Designing a minibinder against a Fusobacterium OmpH protein

The binder covers a long, mostly helical surface of an OmpH family outer membrane protein from Fusobacterium, where exposed aromatic and aliphatic side chains lie among charged ones.

Target: MKKLLLTCFFILSASSFSNSEKIILVDYSYILDNYYKTKSYNKTLHNLKDKLEKKYNIDFNDKSKGENKEKALKTYNAVRTKFTNEITMDIDIAIAFTGQTEKYDLILDKEVFHYGKSKDISKSILKFLNEVYFRELTIKKEKILKSDLLPLT

Starting binder, 88 residues: MLRRFLSGFSEEFVRQMERFVEENPAARALLEEAEKSGDLDLFEDLLDAYKQSLLEQLRRSGASSEAYEELRRRLARIIDRRFGGDFD

The predicted pose of the binder on its target:
């Protein structure tokens, strides 16, 4: 019945009086434009495209189709998808980190949902992303350096 | 030794990692082995374990709802646009 639905809505609204909802905004374009891993992976994909074009003697921009172009595109698209999934996961981890001291009820893309004075956590997310990325690069360098200094045994 | 491994991270990150190790016996065991051996791979494993705990926390918060999955699909499209053209 319609009156029962209205009653349920009123009861839920009354319950909300005792809790504040924590709605946060994330500007994904800002994050991606300034996340150094995104820039690094874009450069890697560009180099991969050039390498595949030379290997298979093809042009990715040519609308013609052939077995060599299909093989090259399959390889390129697999790497592109892997990179997209990694960056998506990185952002999820960053959001979860920023939420360890606060629990978030709803996360909105700032470009689509731009209402009121909700907290924008994009700078905190970006800071986490770049700190983790550069520390992981430092560890990689340290492992390479230790490998170069170890005796051949 | 955890604080030296986490050099360059914010104080909040260090504090959260210390709490993670304190609350998680598997993470504590991993840190003890990493400190004993000096093996940087084990420190990376510890960092990865923390990241997985954050993903699990996000999953438990209900982030797997249909609305959240649509947001993730939108994010993937935005990332794809950053990586240059779609060639087909």

All structures and outcomes here are predictions, with no affinity measurements behind them. Each candidate is built on the best design so far, the baseline.

According to the structural model, K51D, L58I, I79L and R82K together greatly decrease binding. No reliable complex emerges. Binder K51 normally pairs with target E136, so aspartate may turn attraction into repulsion, though the other changes also alter residues touching the target, around D92, I87 and D33.

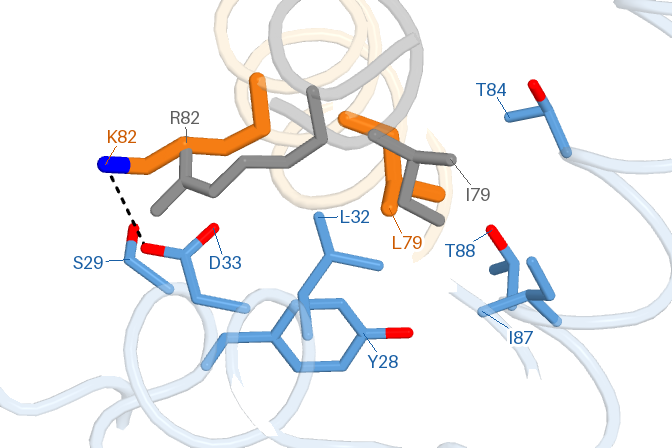
Binder I79L and R82K, old side chains gray and new orange, with target L32, D33 and I87 in blue. Here and below, any dashes link polar atoms that lie close in one sampled model; the discussion ignores those that don't recur across predictions.

D41I with R72G is predicted to reduce affinity sharply. The binder's placement becomes uncertain. Neither new residue can form the old salt bridges, binder D41 to target K143 and binder R72 to target D92, and glycine may also loosen helix 4.

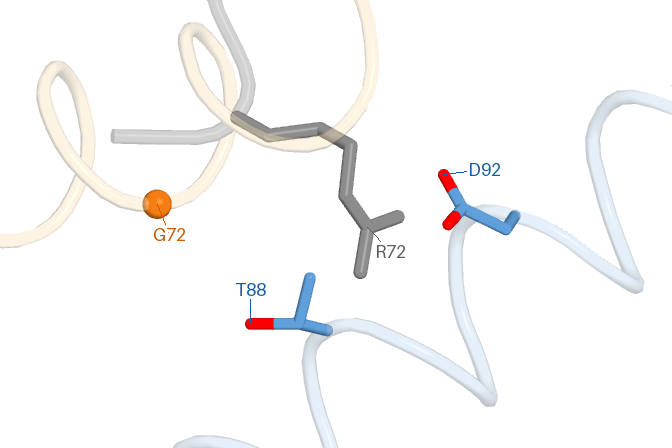
R72G, laid onto the baseline pose, near target T88 and D92.

The binder with F13W and L40Y is a weaker predicted hit than the baseline. Tyrosine keeps the leucine's target neighbours, while tryptophan holds target F97 but trades F128 for V132. Losing that aromatic partner may be the cost.

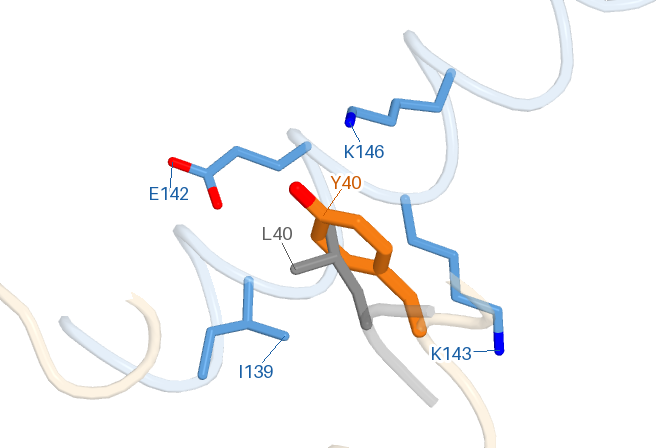
L40Y beside target E142, K143 and K146.

Modelled with the target, the E12M, Q57Y, Y68S and I78W variant seems a much weaker binder, with no dependable pose. Binder Q57 and Y68 had hydrogen bonds to target Q100 and D92, which may be lost, and tryptophan may crowd target L32.

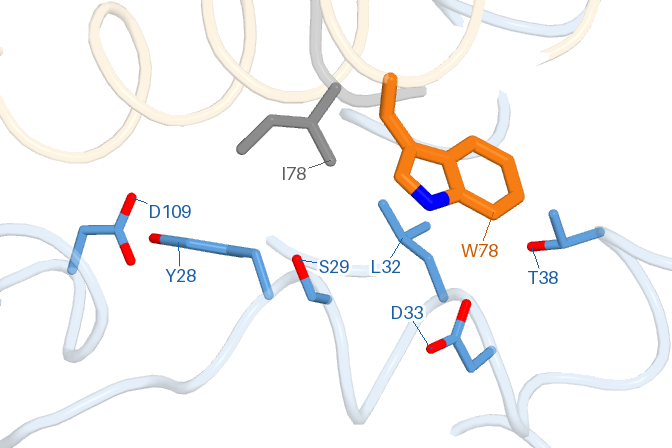
I78W, laid onto the baseline pose, near target Y28, L32 and D109.

In the model, F5D, E12R, L54I and D80I decrease binding severely. The complex is unresolved, but isoleucine cannot replace binder D80's salt bridge to target R80. Binder F5's packing against target I139 and L54's against target I93 and F97 may suffer too.

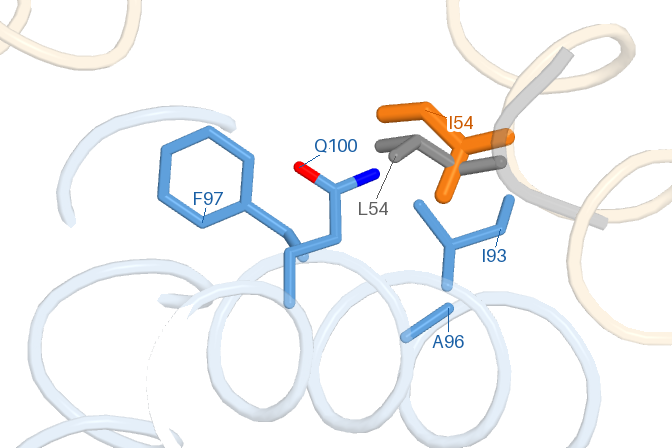
L54I among target I93, A96, F97 and Q100.

Compared with the baseline, E12L with L55A is predicted to reduce affinity. Binder residue 12 still meets target F97, but alanine hardly reaches target M89 and I93, which L55 covered. The shorter side chain probably leaves this hydrophobic patch underfilled.

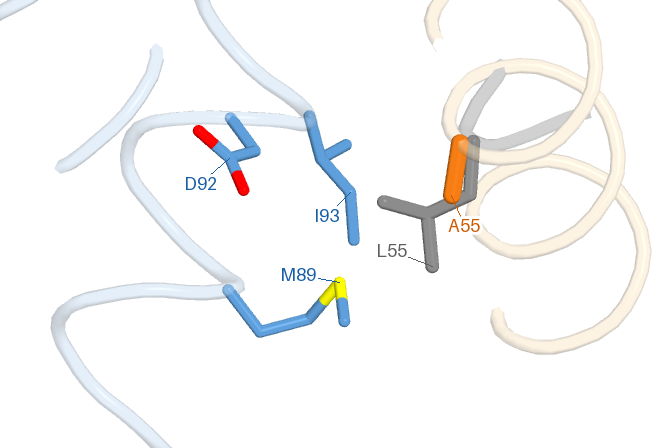
L55A facing target M89, D92 and I93.

The candidate with F5D and K51G is a far weaker computed hit and cannot be placed reliably. Aspartate is a poor substitute for a ring against target I139, and glycine offers neither lysine's packing against target I93 nor its charge for E136.

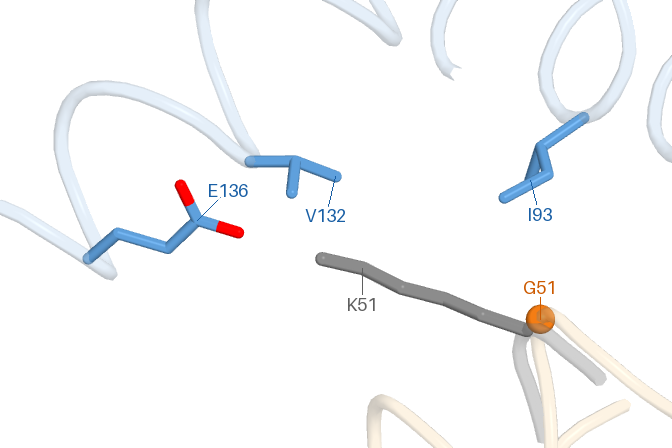
K51G near target I93, V132 and E136.

The Y50P, K51P, I78K and F87L variant seems much weaker when modelled, and its position is uncertain. Consecutive prolines probably break helix 3 where it meets target F97 and E136, while leucine offers less surface than binder F87 to target F60 and Y76.

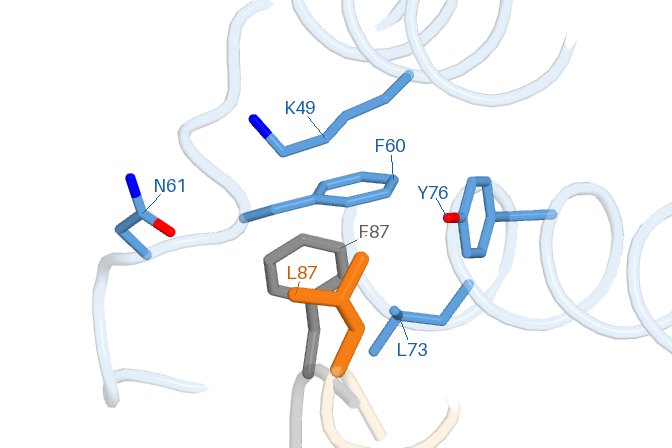
F87L among target K49, F60, L73 and Y76.

According to the model, R3E with F9D increases binding. Binder residue 3 has no lasting target contact in either form. Binder F9 lay against target E131, V132 and R135, whereas D9 only grazes target F97 and F128. The binder shifts, its S10 hydrogen-bonding to target E131 and its F13 reaching target I93. This reseating may explain the gain, though neither change is isolated. Both enter the baseline.

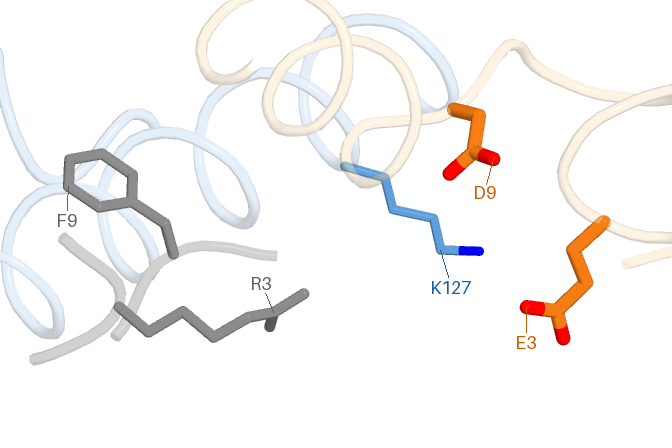
F9D and R3E, with the old binder laid onto the new pose and target K127 shown.

F43E with K51R is predicted to reduce affinity greatly, leaving no trustworthy pose. In the new baseline, binder F43 rests against target I139, K140 and I144, a largely nonpolar contact that probably suits glutamate poorly. Arginine keeps the charge that binder K51 offers target D90 and E136.

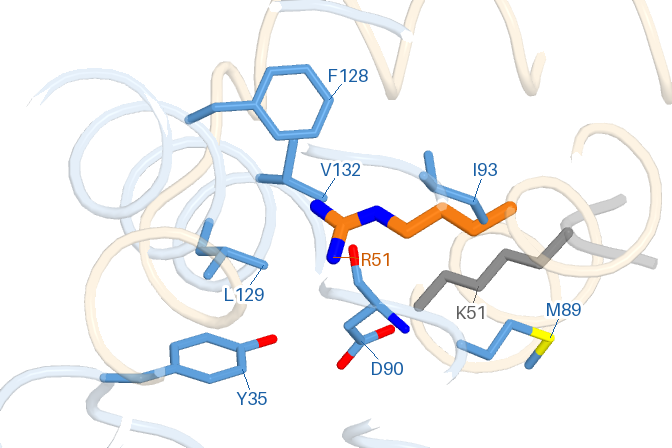
K51R, laid onto the baseline pose, near target M89, D90 and I93.

The binder with L40K and F87Y is a much weaker predicted hit, without a settled placement. Binder L40 lay against target K140, I144 and L145, where lysine may be repelled. Tyrosine adds a hydroxyl that may fit badly near target F60 and Y76.

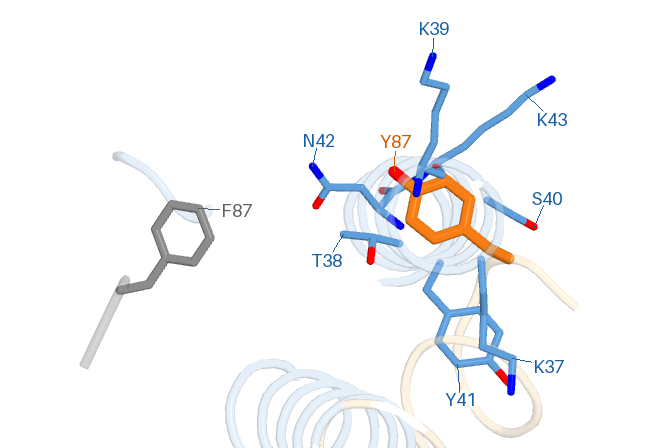
F87Y, laid onto the baseline pose, with target T38, Y41 and N42.

Modelled in complex, the D39S and L55D variant seems far weaker, and its geometry is unreliable. Binder D39 only brushed target I144, so the likelier cause is a carboxylate replacing L55 against target M89, I93 and acidic D92.

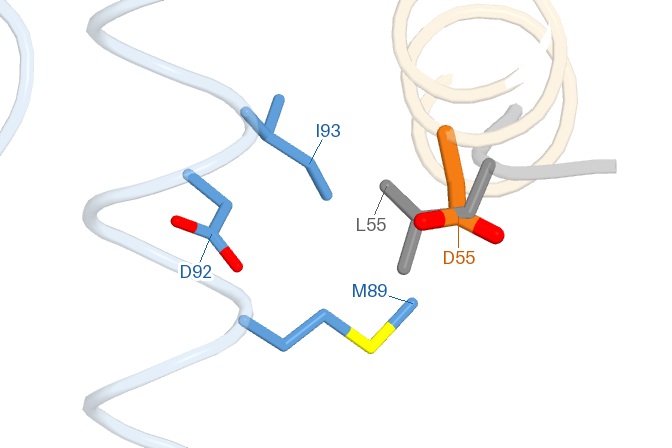
L55D beside target M89, D92 and I93.

The model has F13H, L40V, I78V and I79V decreasing binding steeply. The pose shifts, and histidine hydrogen-bonds to target E136 but gives up I93, F97 and F128. Binder V40 loses target I144 and L145, and V79 loses target T88, although V78 now meets target Y28 and L32. Lost hydrophobic packing probably dominates.

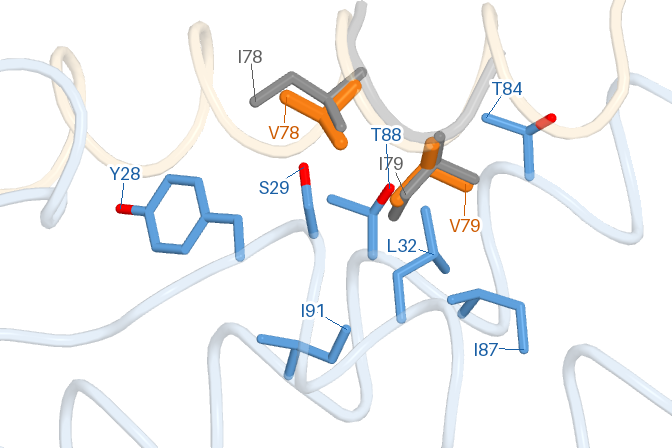
I78V and I79V near target Y28, L32, T84 and I87.

L31M with L47N is expected to reduce affinity greatly. Binder residue 31 loses a marginal contact with target I144, and residue 47 exchanges packing against target E136 for a hydrogen bond. These small differences do not explain so large a drop.

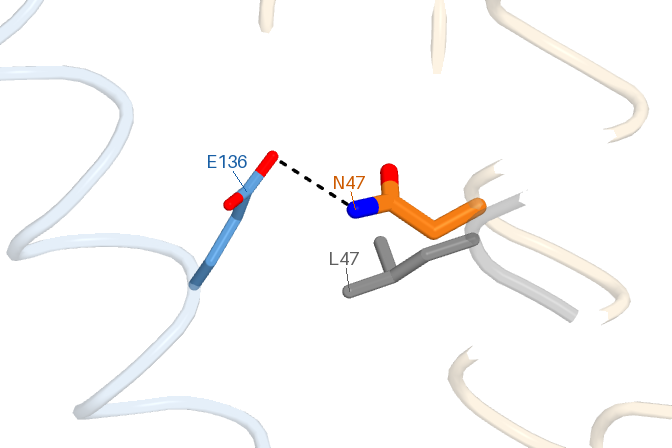
L47N beside target E136.

The candidate with E44D, E66P, I79V and R82H is a stronger predicted hit than the baseline. Binder D44 keeps the salt bridge to target K140, P66 makes no stable target contact, and V79 holds target L32, T84 and I87 but loses T88. Histidine trades arginine's bonds to target S29 and D33 for packing against D33 and a hydrogen bond to N42. Binder S7 and D80 gain hydrogen bonds to target E131 and T84. These new bonds may help, but no single change can be credited. All four carry forward.

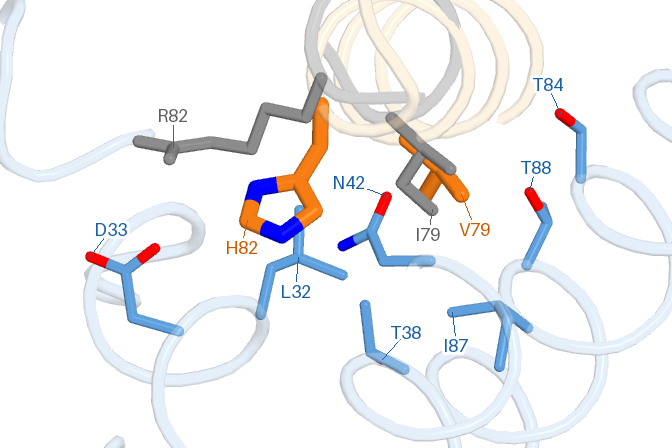
I79V and R82H among target L32, D33, N42 and T84.

The modelled K51R, A67G, L75P and I78A variant seems a weaker binder. Arginine keeps the salt bridges to target D90 and E136 but loses M89. Binder A78 still meets target Y28, and residue 67 stays off the interface. Proline loses leucine's contacts with target T88 and I91, and binder R74 loses its bridge to target D109, suggesting a disturbed helix 4.

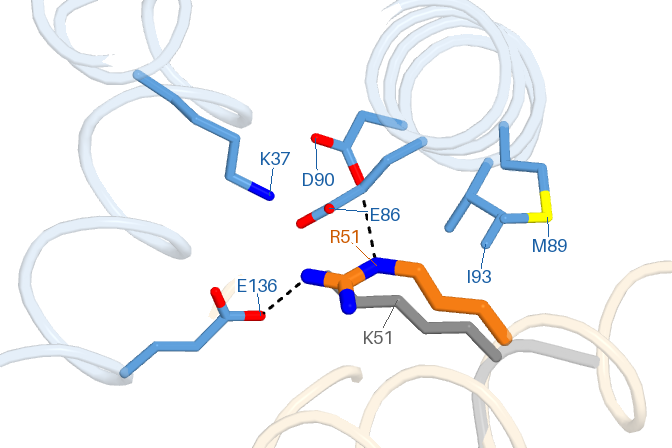
K51R near target K37, D90, I93 and E136.

The best design overall carries R3E, F9D, E44D, E66P, I79V and R82H. Its interface is confidently modelled, and it is predicted to bind better than the start.

Final binder: MLERFLSGDSEEFVRQMERFVEENPAARALLEEAEKSGDLDLFDDLLDAYKQSLLEQLRRSGASSPAYEELRRRLARIVDRHFGGDFD

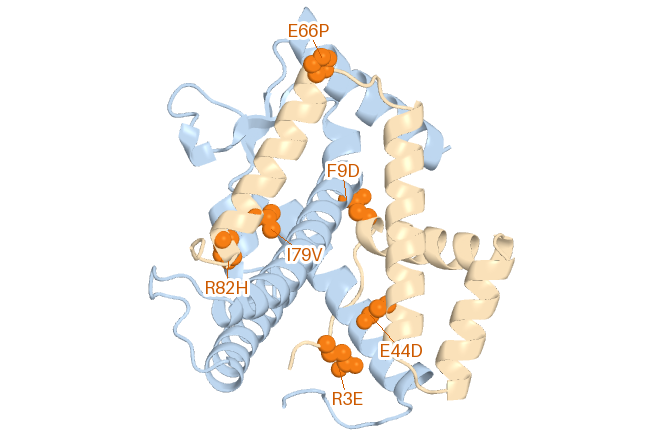
The final complex, target pale blue and binder pale orange, with changed side chains as orange spheres.

The predictions favor a long hydrophobic face, although changes always came in groups, so each preference is an inference. Binder F13 suits target F97 and F128, binder L40 and F43 cover target I144, and binder L55 fills the patch at target M89 and I93. Further along, binder L75 and V79 supply aliphatic packing near target I91 and I87, while binder F83 and F87 set rings against target Y41 and Y76.

Around that face, the models favor matched charges: positive at binder 51 for target D90 and E136 and at binder 72 for target D92, negative at binder 44 and 80 for target K140 and R80. Binder 9 need not be aromatic, and binder 82 accepts histidine. The predictions argue against charged or polar replacements at binder 13, 40, 43, 47 and 55, against shortening L55, and against prolines within the contacting stretches of helices 3 and 4.